# Mutating a minibinder against a recombinase

Target recombinase: MTLHNSTGKATKAQQARFERIKEIGCICCLKTLYVYEPPEIHHITDCGRRRGHDYTIGLCPWHHRGVSILPVQMAELAMGPSLARGAKPFRAHWGTDDELLAEQNRLIGVAA

Starting binder: NEEFEERLKRMFEKNRDKYKGLSPKAQKLAEDFLEDLVKTGSVELTEEQSKKLLKILQSISERDRYLVVRLVEEFLREERREQNQ

The predicted pose of the binder on its target:
């Protein structure tokens, strides 16, 4: 892995962004269900490459990686589609990458 | 057991905002279901428990489903931690 490929070290402002994302919670859980769930930082990609640390959203382990202690059919019924189980249905249900990024930025107080 | 019952009380207190966000119907169903898990000492749902939970989820609102599932997940996660050294 090269040191300068696509997304390097996060600046102090970007580190503060990650902290605010973690405080806000999973955007899917918050958007529809108004519930805080601890998120992971998901880097939005374009043509398979990360766009950078400013193009990040918070997704809980289910919405990000399809991880649940309960059977996946039950998790999907209760929590909706996971990105890991298919990007197309995830985006159809929750929104496009740009829509989710815009909502994340609104929630953490970054102007569009 | 009283140890499991005390743990259940702590879990509800820890997750009070989620629990209080449930409709009264969903609160009762969640309480009854979680009490059953305490009595069995489950670290994962049996097939029978899974079928029961599915019926509960189908009988309540989308928002209540989410909250119930998160409470059940938290309980099972804590049971695994308590039973593993």
């Amino acid at each position: 892995m090269t040191l300068h490929n696509s997304t390097g070290k996060a600046t102090k402002a970007q580190q503060a962004r990650f902290e605010r994302i973690k405080e806000i919670g999973c955007i899917c859980c918050l958007k529809t269900l108004y519930v805080y769930e601890p998120p992971e930082i998901h880097h939005i990609t374009d043509c398979g490459r990360r766009r950078g640390h400013d193009y990040t959203i918070g997704l809980c382990p289910w919405h990000h990686r399809g991880v649940s202690i309960l059977p996946v059919q039950m998790a999907e019924l209760a929590m909706g589609p996971s990105l890991a189980r298919g990007a197309k249905p995830f985006r159809a249900h929750w929104g496009t990458d740009d829509e989710l990024l815009a909502e994340q930025n609104r929630l953490i107080g970054v102007a569009a | 057991n009283e140890e499991f019952e005390e743990r259940l009380k702590r879990m509800f207190e820890k997750n009070r905002d989620k629990y209080k966000g449930l409709s009264p119907k969903a609160q009762k169903l969640a309480e009854d279901f979680l009490e059953d898990l305490v009595k069995t000492g489950s670290v994962e749902l049996t097939e029978e428990q899974s079928k029961k939970l599915l019926k509960i989820l189908q009988s309540i609102s989308e928002r209540d489903r989410y909250l119930v599932v998160r409470l059940v997940e938290e309980f099972l996660r804590e049971e695994r931690r308590e039973q593993n050294q």

All structures and binding effects here are model predictions, so experiments might show something different.

## Glutamate 62 to valine, glutamate 73 to phenylalanine

Problem: Do these mutations in the binder's helix 5 make the predicted association less stable?

Solution: Yes, it becomes less stable, and the starting design remains the running best. Glu62 only grazes the target, but Glu73 hydrogen-bonds to target Ser68, which phenylalanine's ring cannot do. That loss may matter, though the variant's placement is uncertain.

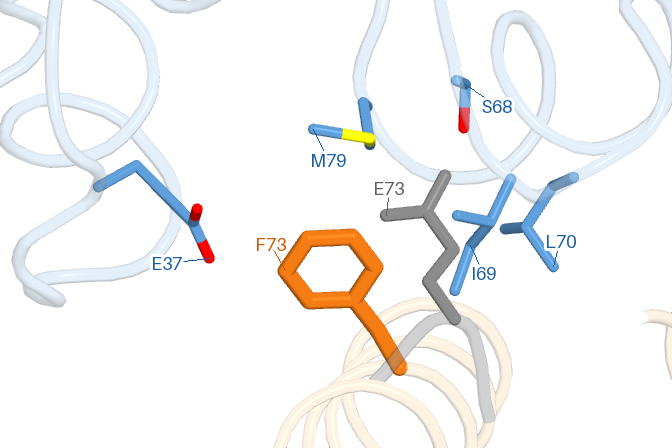
Glutamate 73 to phenylalanine near target Ser68, Ile69 and Leu70, with the old side chain gray, the new one orange and target residues blue. In every panel, a dashed line is a polar contact in that particular model; the text goes by what most predictions agree on, which may be fewer bonds.

## Serine 61 to asparagine, arginine 63 to isoleucine

Problem: How do these mutations, in a loop and helix 5, affect predicted binding strength?

Solution: It increases, and both carry forward. Position 61 makes no lasting contact either way. Ile63 settles against target Leu33, which arginine only brushed, and binder Leu53 gains contact with target Leu70. Closer packing plausibly helps, though neither mutation is tested alone.

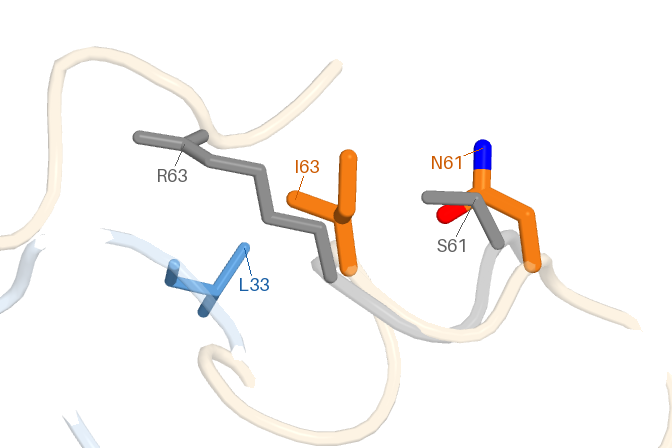
Arginine 63 to isoleucine and serine 61 to asparagine, with target Leu33.

## Leucine 57 to asparagine, tyrosine 66 to histidine

Problem: In which direction does this variant move predicted binding from the running best?

Solution: Sharply downward, with no reliable pose. In the running best, helix 4's Leu57 touches target Met74, while helix 5's Tyr66 covers target Cys29, Leu33, Val35 and Met79. Smaller polar replacements probably suit these greasy surfaces poorly.

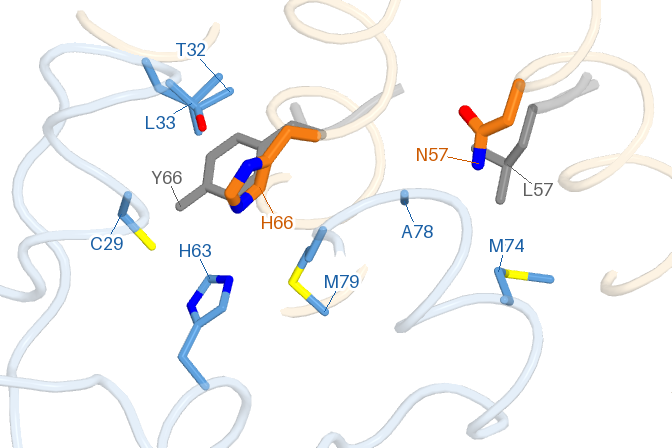
Tyrosine 66 to histidine and leucine 57 to asparagine, with target Cys29, Leu33, Met74 and Met79.

## Isoleucine 63 to proline, tyrosine 66 to tryptophan

Problem: What verdict describes this variant's predicted effect on binding?

Solution: Decline, and a large one. The model cannot place the variant with confidence. Proline may distort helix 5 where Ile63 meets target Leu33, and tryptophan may not fit Tyr66's niche.

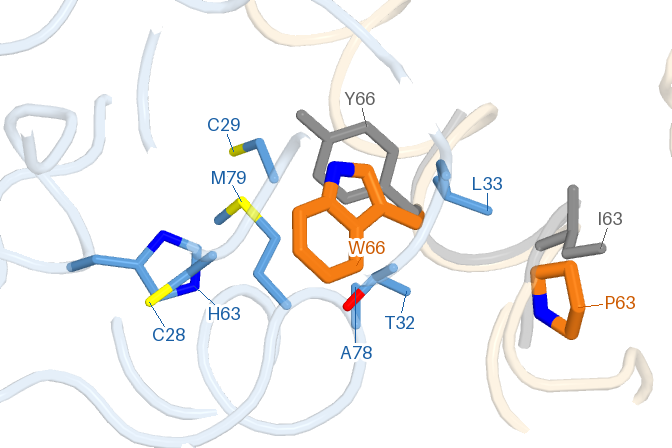
Tyrosine 66 to tryptophan and isoleucine 63 to proline, near target Cys29, Leu33 and Met79.

## Arginine 70 to tyrosine, valine 72 to threonine

Problem: Do these helix 5 mutations destabilize the modelled complex?

Solution: Yes, greatly, leaving no dependable pose. Arg70 lies against target Met79 and forms a salt bridge with target Glu37, which neutral tyrosine cannot replace. Val72 only skims target Leu70, so the lost charge is the likelier cause.

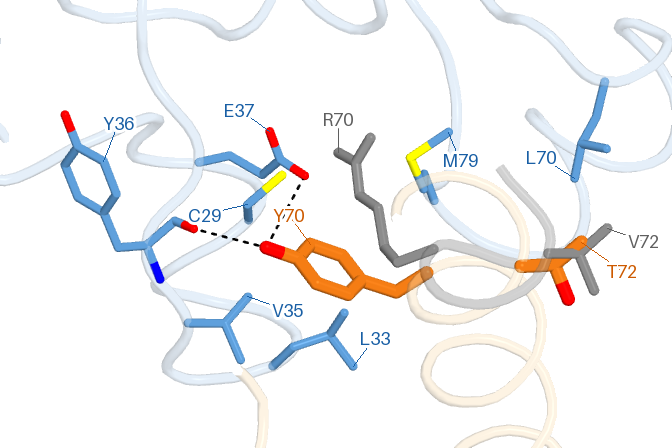
Arginine 70 to tyrosine and valine 72 to threonine, near target Glu37, Leu70 and Met79.

## Leucine 54 to isoleucine, glutamate 62 to alanine

Problem: What impact do these mutations in helices 4 and 5 have on predicted binding strength?

Solution: It decreases. Ile54 presses closer to target Gln73 and Met74, and Ala62 grazes target Leu33. However, binder Lys18 loses its contact with target Val35 and its salt bridge to Glu37, which may outweigh the gains.

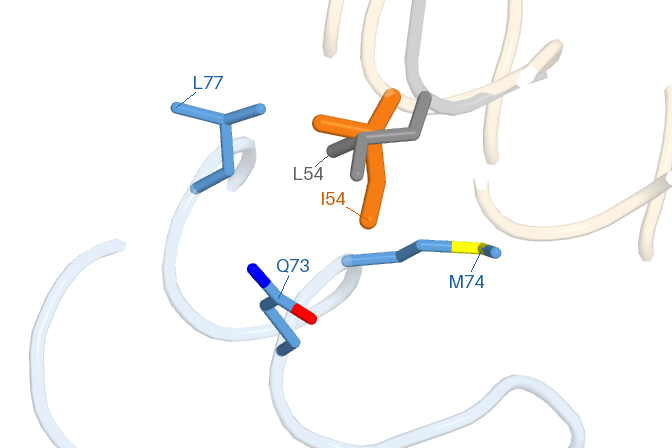
Leucine 54 to isoleucine, with target Gln73, Met74 and Leu77.

## Lysine 18 to arginine, leucine 57 to tyrosine

Problem: Which way does predicted binding move for this variant?

Solution: Steeply downward, with its position unresolved. Helix 2's Lys18 pairs with target Glu37, and Leu57 rests on target Met74. Arginine keeps the charge but changes its shape, and tyrosine adds bulk. This variant cannot separate their effects.

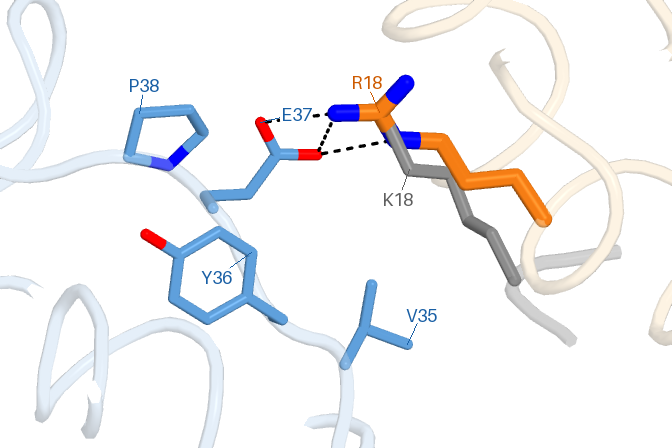
Lysine 18 to arginine, near target Val35 and Glu37.

## Valine 69 to alanine, arginine 77 to asparagine

Problem: What is the predicted binding consequence of these helix 5 mutations?

Solution: Improvement, by a wide margin, and both join the running best. Val69 sat against target Leu70, Ala78 and Met79, whereas alanine only brushes the first two. Asn77 rests on target Ile69, which arginine hardly reached. Shorter side chains may let the helix seat better, but the contacts alone do not explain so large a gain.

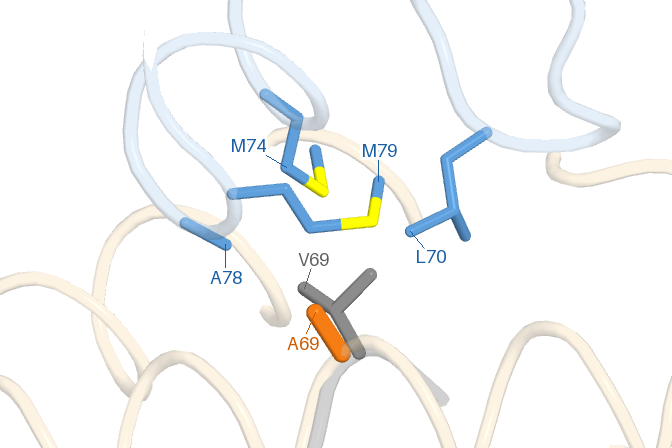
Valine 69 to alanine, with target Leu70, Ala78 and Met79.

## Tyrosine 66 to alanine, arginine 70 to histidine

Problem: Is this variant's predicted association less stable than that of the running best?

Solution: Yes, much less. Ala66 reaches only target Leu33, giving up tyrosine's contacts with Cys29, Thr32, Val35 and Met79. His70 hydrogen-bonds to target Glu37 but forms no salt bridge. Both losses probably contribute.

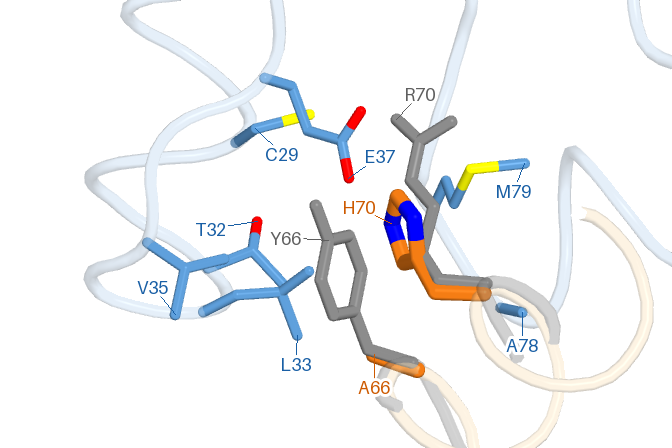
Arginine 70 to histidine and tyrosine 66 to alanine, with target Leu33, Glu37 and Met79.

## Leucine 45 to tyrosine, arginine 65 to tyrosine

Problem: How does predicted binding strength respond to these mutations?

Solution: It falls heavily, and no trustworthy pose emerges. The loop residue Leu45 lightly touches target Leu70 and Pro71, while helix 5's Arg65 lies along target Leu77 and Ala78. A rigid ring might crowd either site.

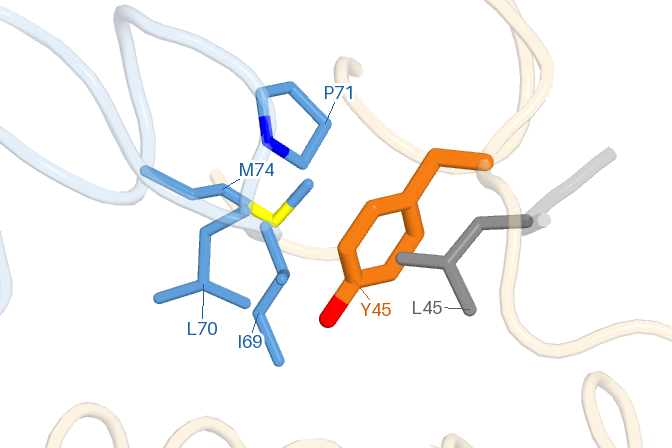
Leucine 45 to tyrosine, near target Leu70 and Pro71.

## Valine 38 to alanine, arginine 70 to histidine

Problem: In which direction does this variant shift predicted binding?

Solution: Far downward. His70 still touches target Glu37 and Met79, but a hydrogen bond replaces the salt bridge, and binder Asn77 leaves target Ile69. Position 38, in helix 3, has no stable target contact. That points toward Arg70's loss, although an effect on the binder's fold remains possible.

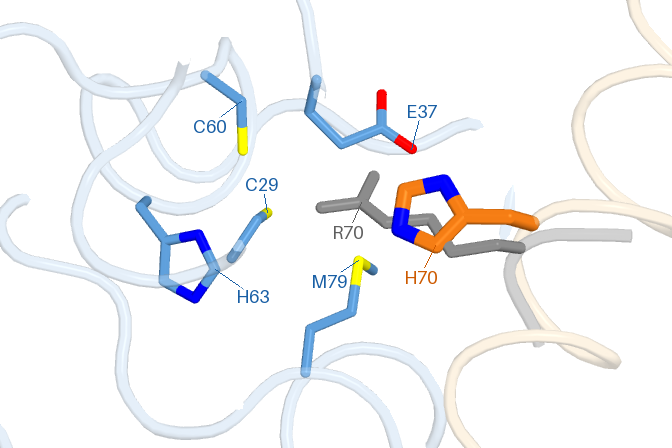
Arginine 70 to histidine, with target Glu37 and Met79.

## Leucine 57 to glutamate, glutamate 73 to aspartate

Problem: Which word sums up this variant's predicted effect on binding?

Solution: Decline, a severe one, with the binding geometry uncertain. Glu57 puts a charge where leucine met the nonpolar target Met74. Asp73 keeps its charge but, one carbon shorter, may fall short of target Ser68.

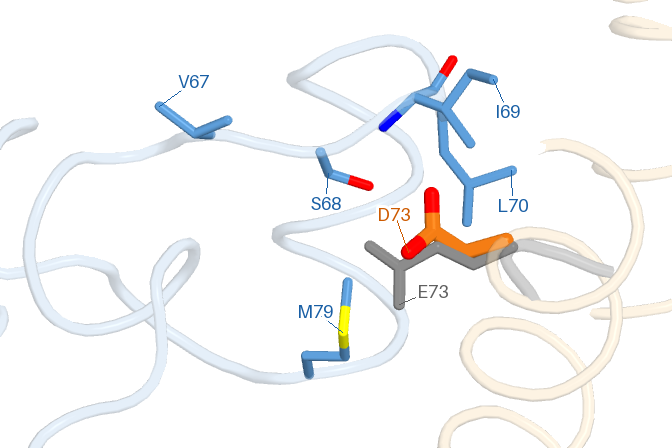
Glutamate 73 to aspartate, laid onto the earlier design's pose, near target Ser68, Ile69 and Leu70.

## Tyrosine 66 to alanine, arginine 70 to lysine

Problem: Does this variant make the computed association less stable?

Solution: Yes, far less. Ala66 again touches only target Leu33. Lys70 contacts target Glu37 and Met79 without forming the salt bridge, and binder Glu73 and Asn77 lose packing. Positive charge at position 70 does not rescue a binder lacking Tyr66.

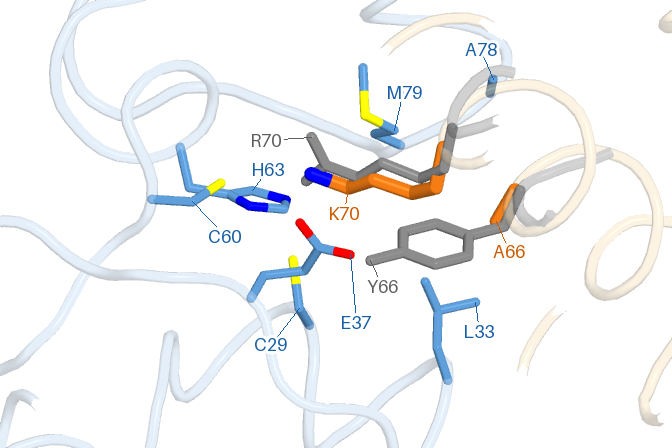
Arginine 70 to lysine and tyrosine 66 to alanine, with target Leu33, Glu37 and Met79.

## Alanine 69 to serine, arginine 70 to glutamate

Problem: What do these neighboring mutations do to predicted binding strength?

Solution: They reduce it greatly, and the model finds no convincing arrangement. Glu70 would likely repel target Glu37, arginine's partner, while Ser69 brings a hydroxyl toward the nonpolar target Leu70 and Ala78.

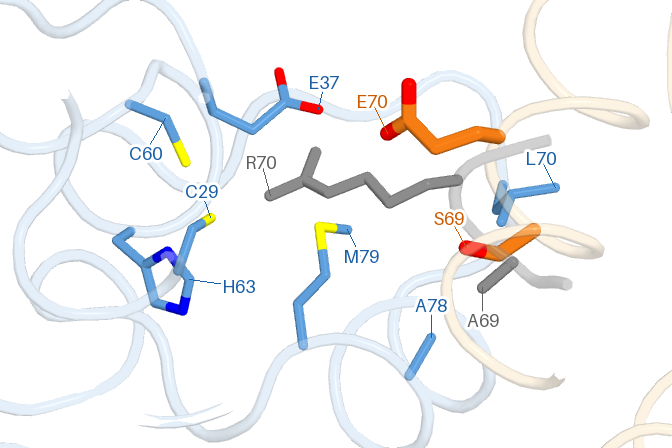
Arginine 70 to glutamate and alanine 69 to serine, near target Glu37, Leu70 and Ala78.

## Lysine 18 to glutamine, leucine 53 to isoleucine

Problem: Does predicted binding move up or down for this variant?

Solution: Down, by a lot. In helix 4, Ile53 preserves leucine's contact with target Met74. Neutral Gln18 still touches target Val35 but loses the salt bridge to Glu37, the more probable cause.

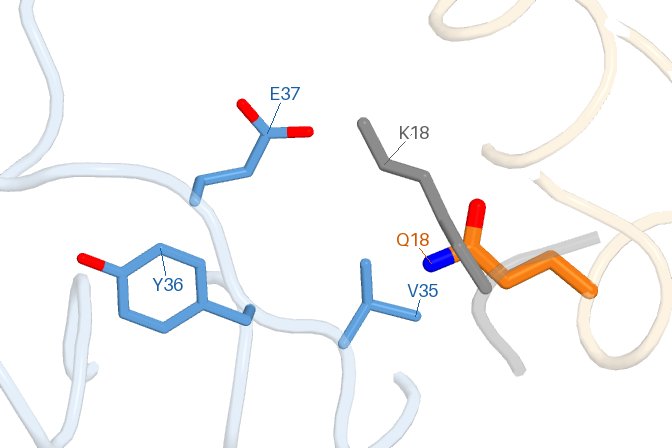
Lysine 18 to glutamine, with target Val35 and Glu37.

## Leucine 57 to tyrosine, isoleucine 63 to lysine

Problem: What verdict captures the predicted change in binding from the running best?

Solution: Improvement, and both mutations are kept. Tyr57 extends leucine's contact with target Met74 to Leu77 and Ala78, and hydrogen-bonds to Met74's backbone. Lys63 still packs against target Leu33, presumably through its carbon chain. Tyr57 looks like the main contributor, so its earlier poor showing may reflect the accompanying Arg18 or the different background.

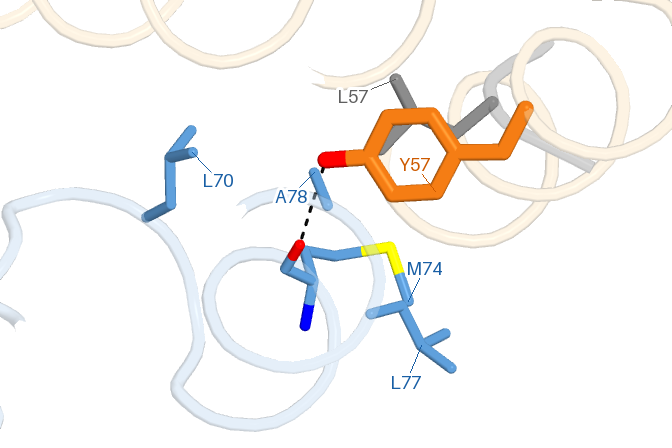
Leucine 57 to tyrosine, with target Met74, Leu77 and Ala78.

## What the target wants from a binder

This last variant is the overall best, predicted to bind far better than the start. It carries Tyr57, Asn61, Lys63, Ala69 and Asn77.

Final binder: NEEFEERLKRMFEKNRDKYKGLSPKAQKLAEDFLEDLVKTGSVELTEEQSKKLLKIYQSINEKDRYLVARLVEEFLNEERREQNQ

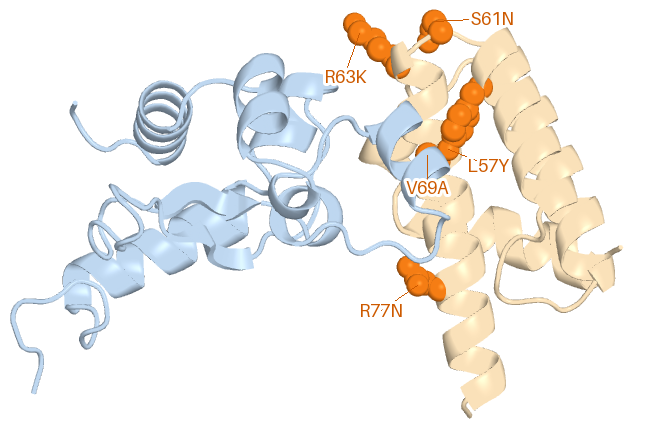
The final complex, with the target pale blue, the binder pale orange and side chains that differ from the start as orange spheres.

The predictions favor an interface centered on the binder's helix 5. Tyr66 covers the target's nonpolar Cys29, Leu33, Val35 and Met79. Arg70 and helix 2's Lys18 form salt bridges with target Glu37. Glu73 reaches target Ser68, while Leu76, Asn77 and Arg80 gather around target Ile69.

They also favor a small nonpolar side chain at binder position 69, one that can lie against target Leu33 at 63, and a large one at 57, where tyrosine joins Leu53 and Leu54 on target Met74.

The models argue against replacing binder Lys18, Tyr66, Arg70 or Glu73, even with similar residues, and against proline at 63 or asparagine or glutamate at 57. Because every variant changes two residues, these preferences remain inferences.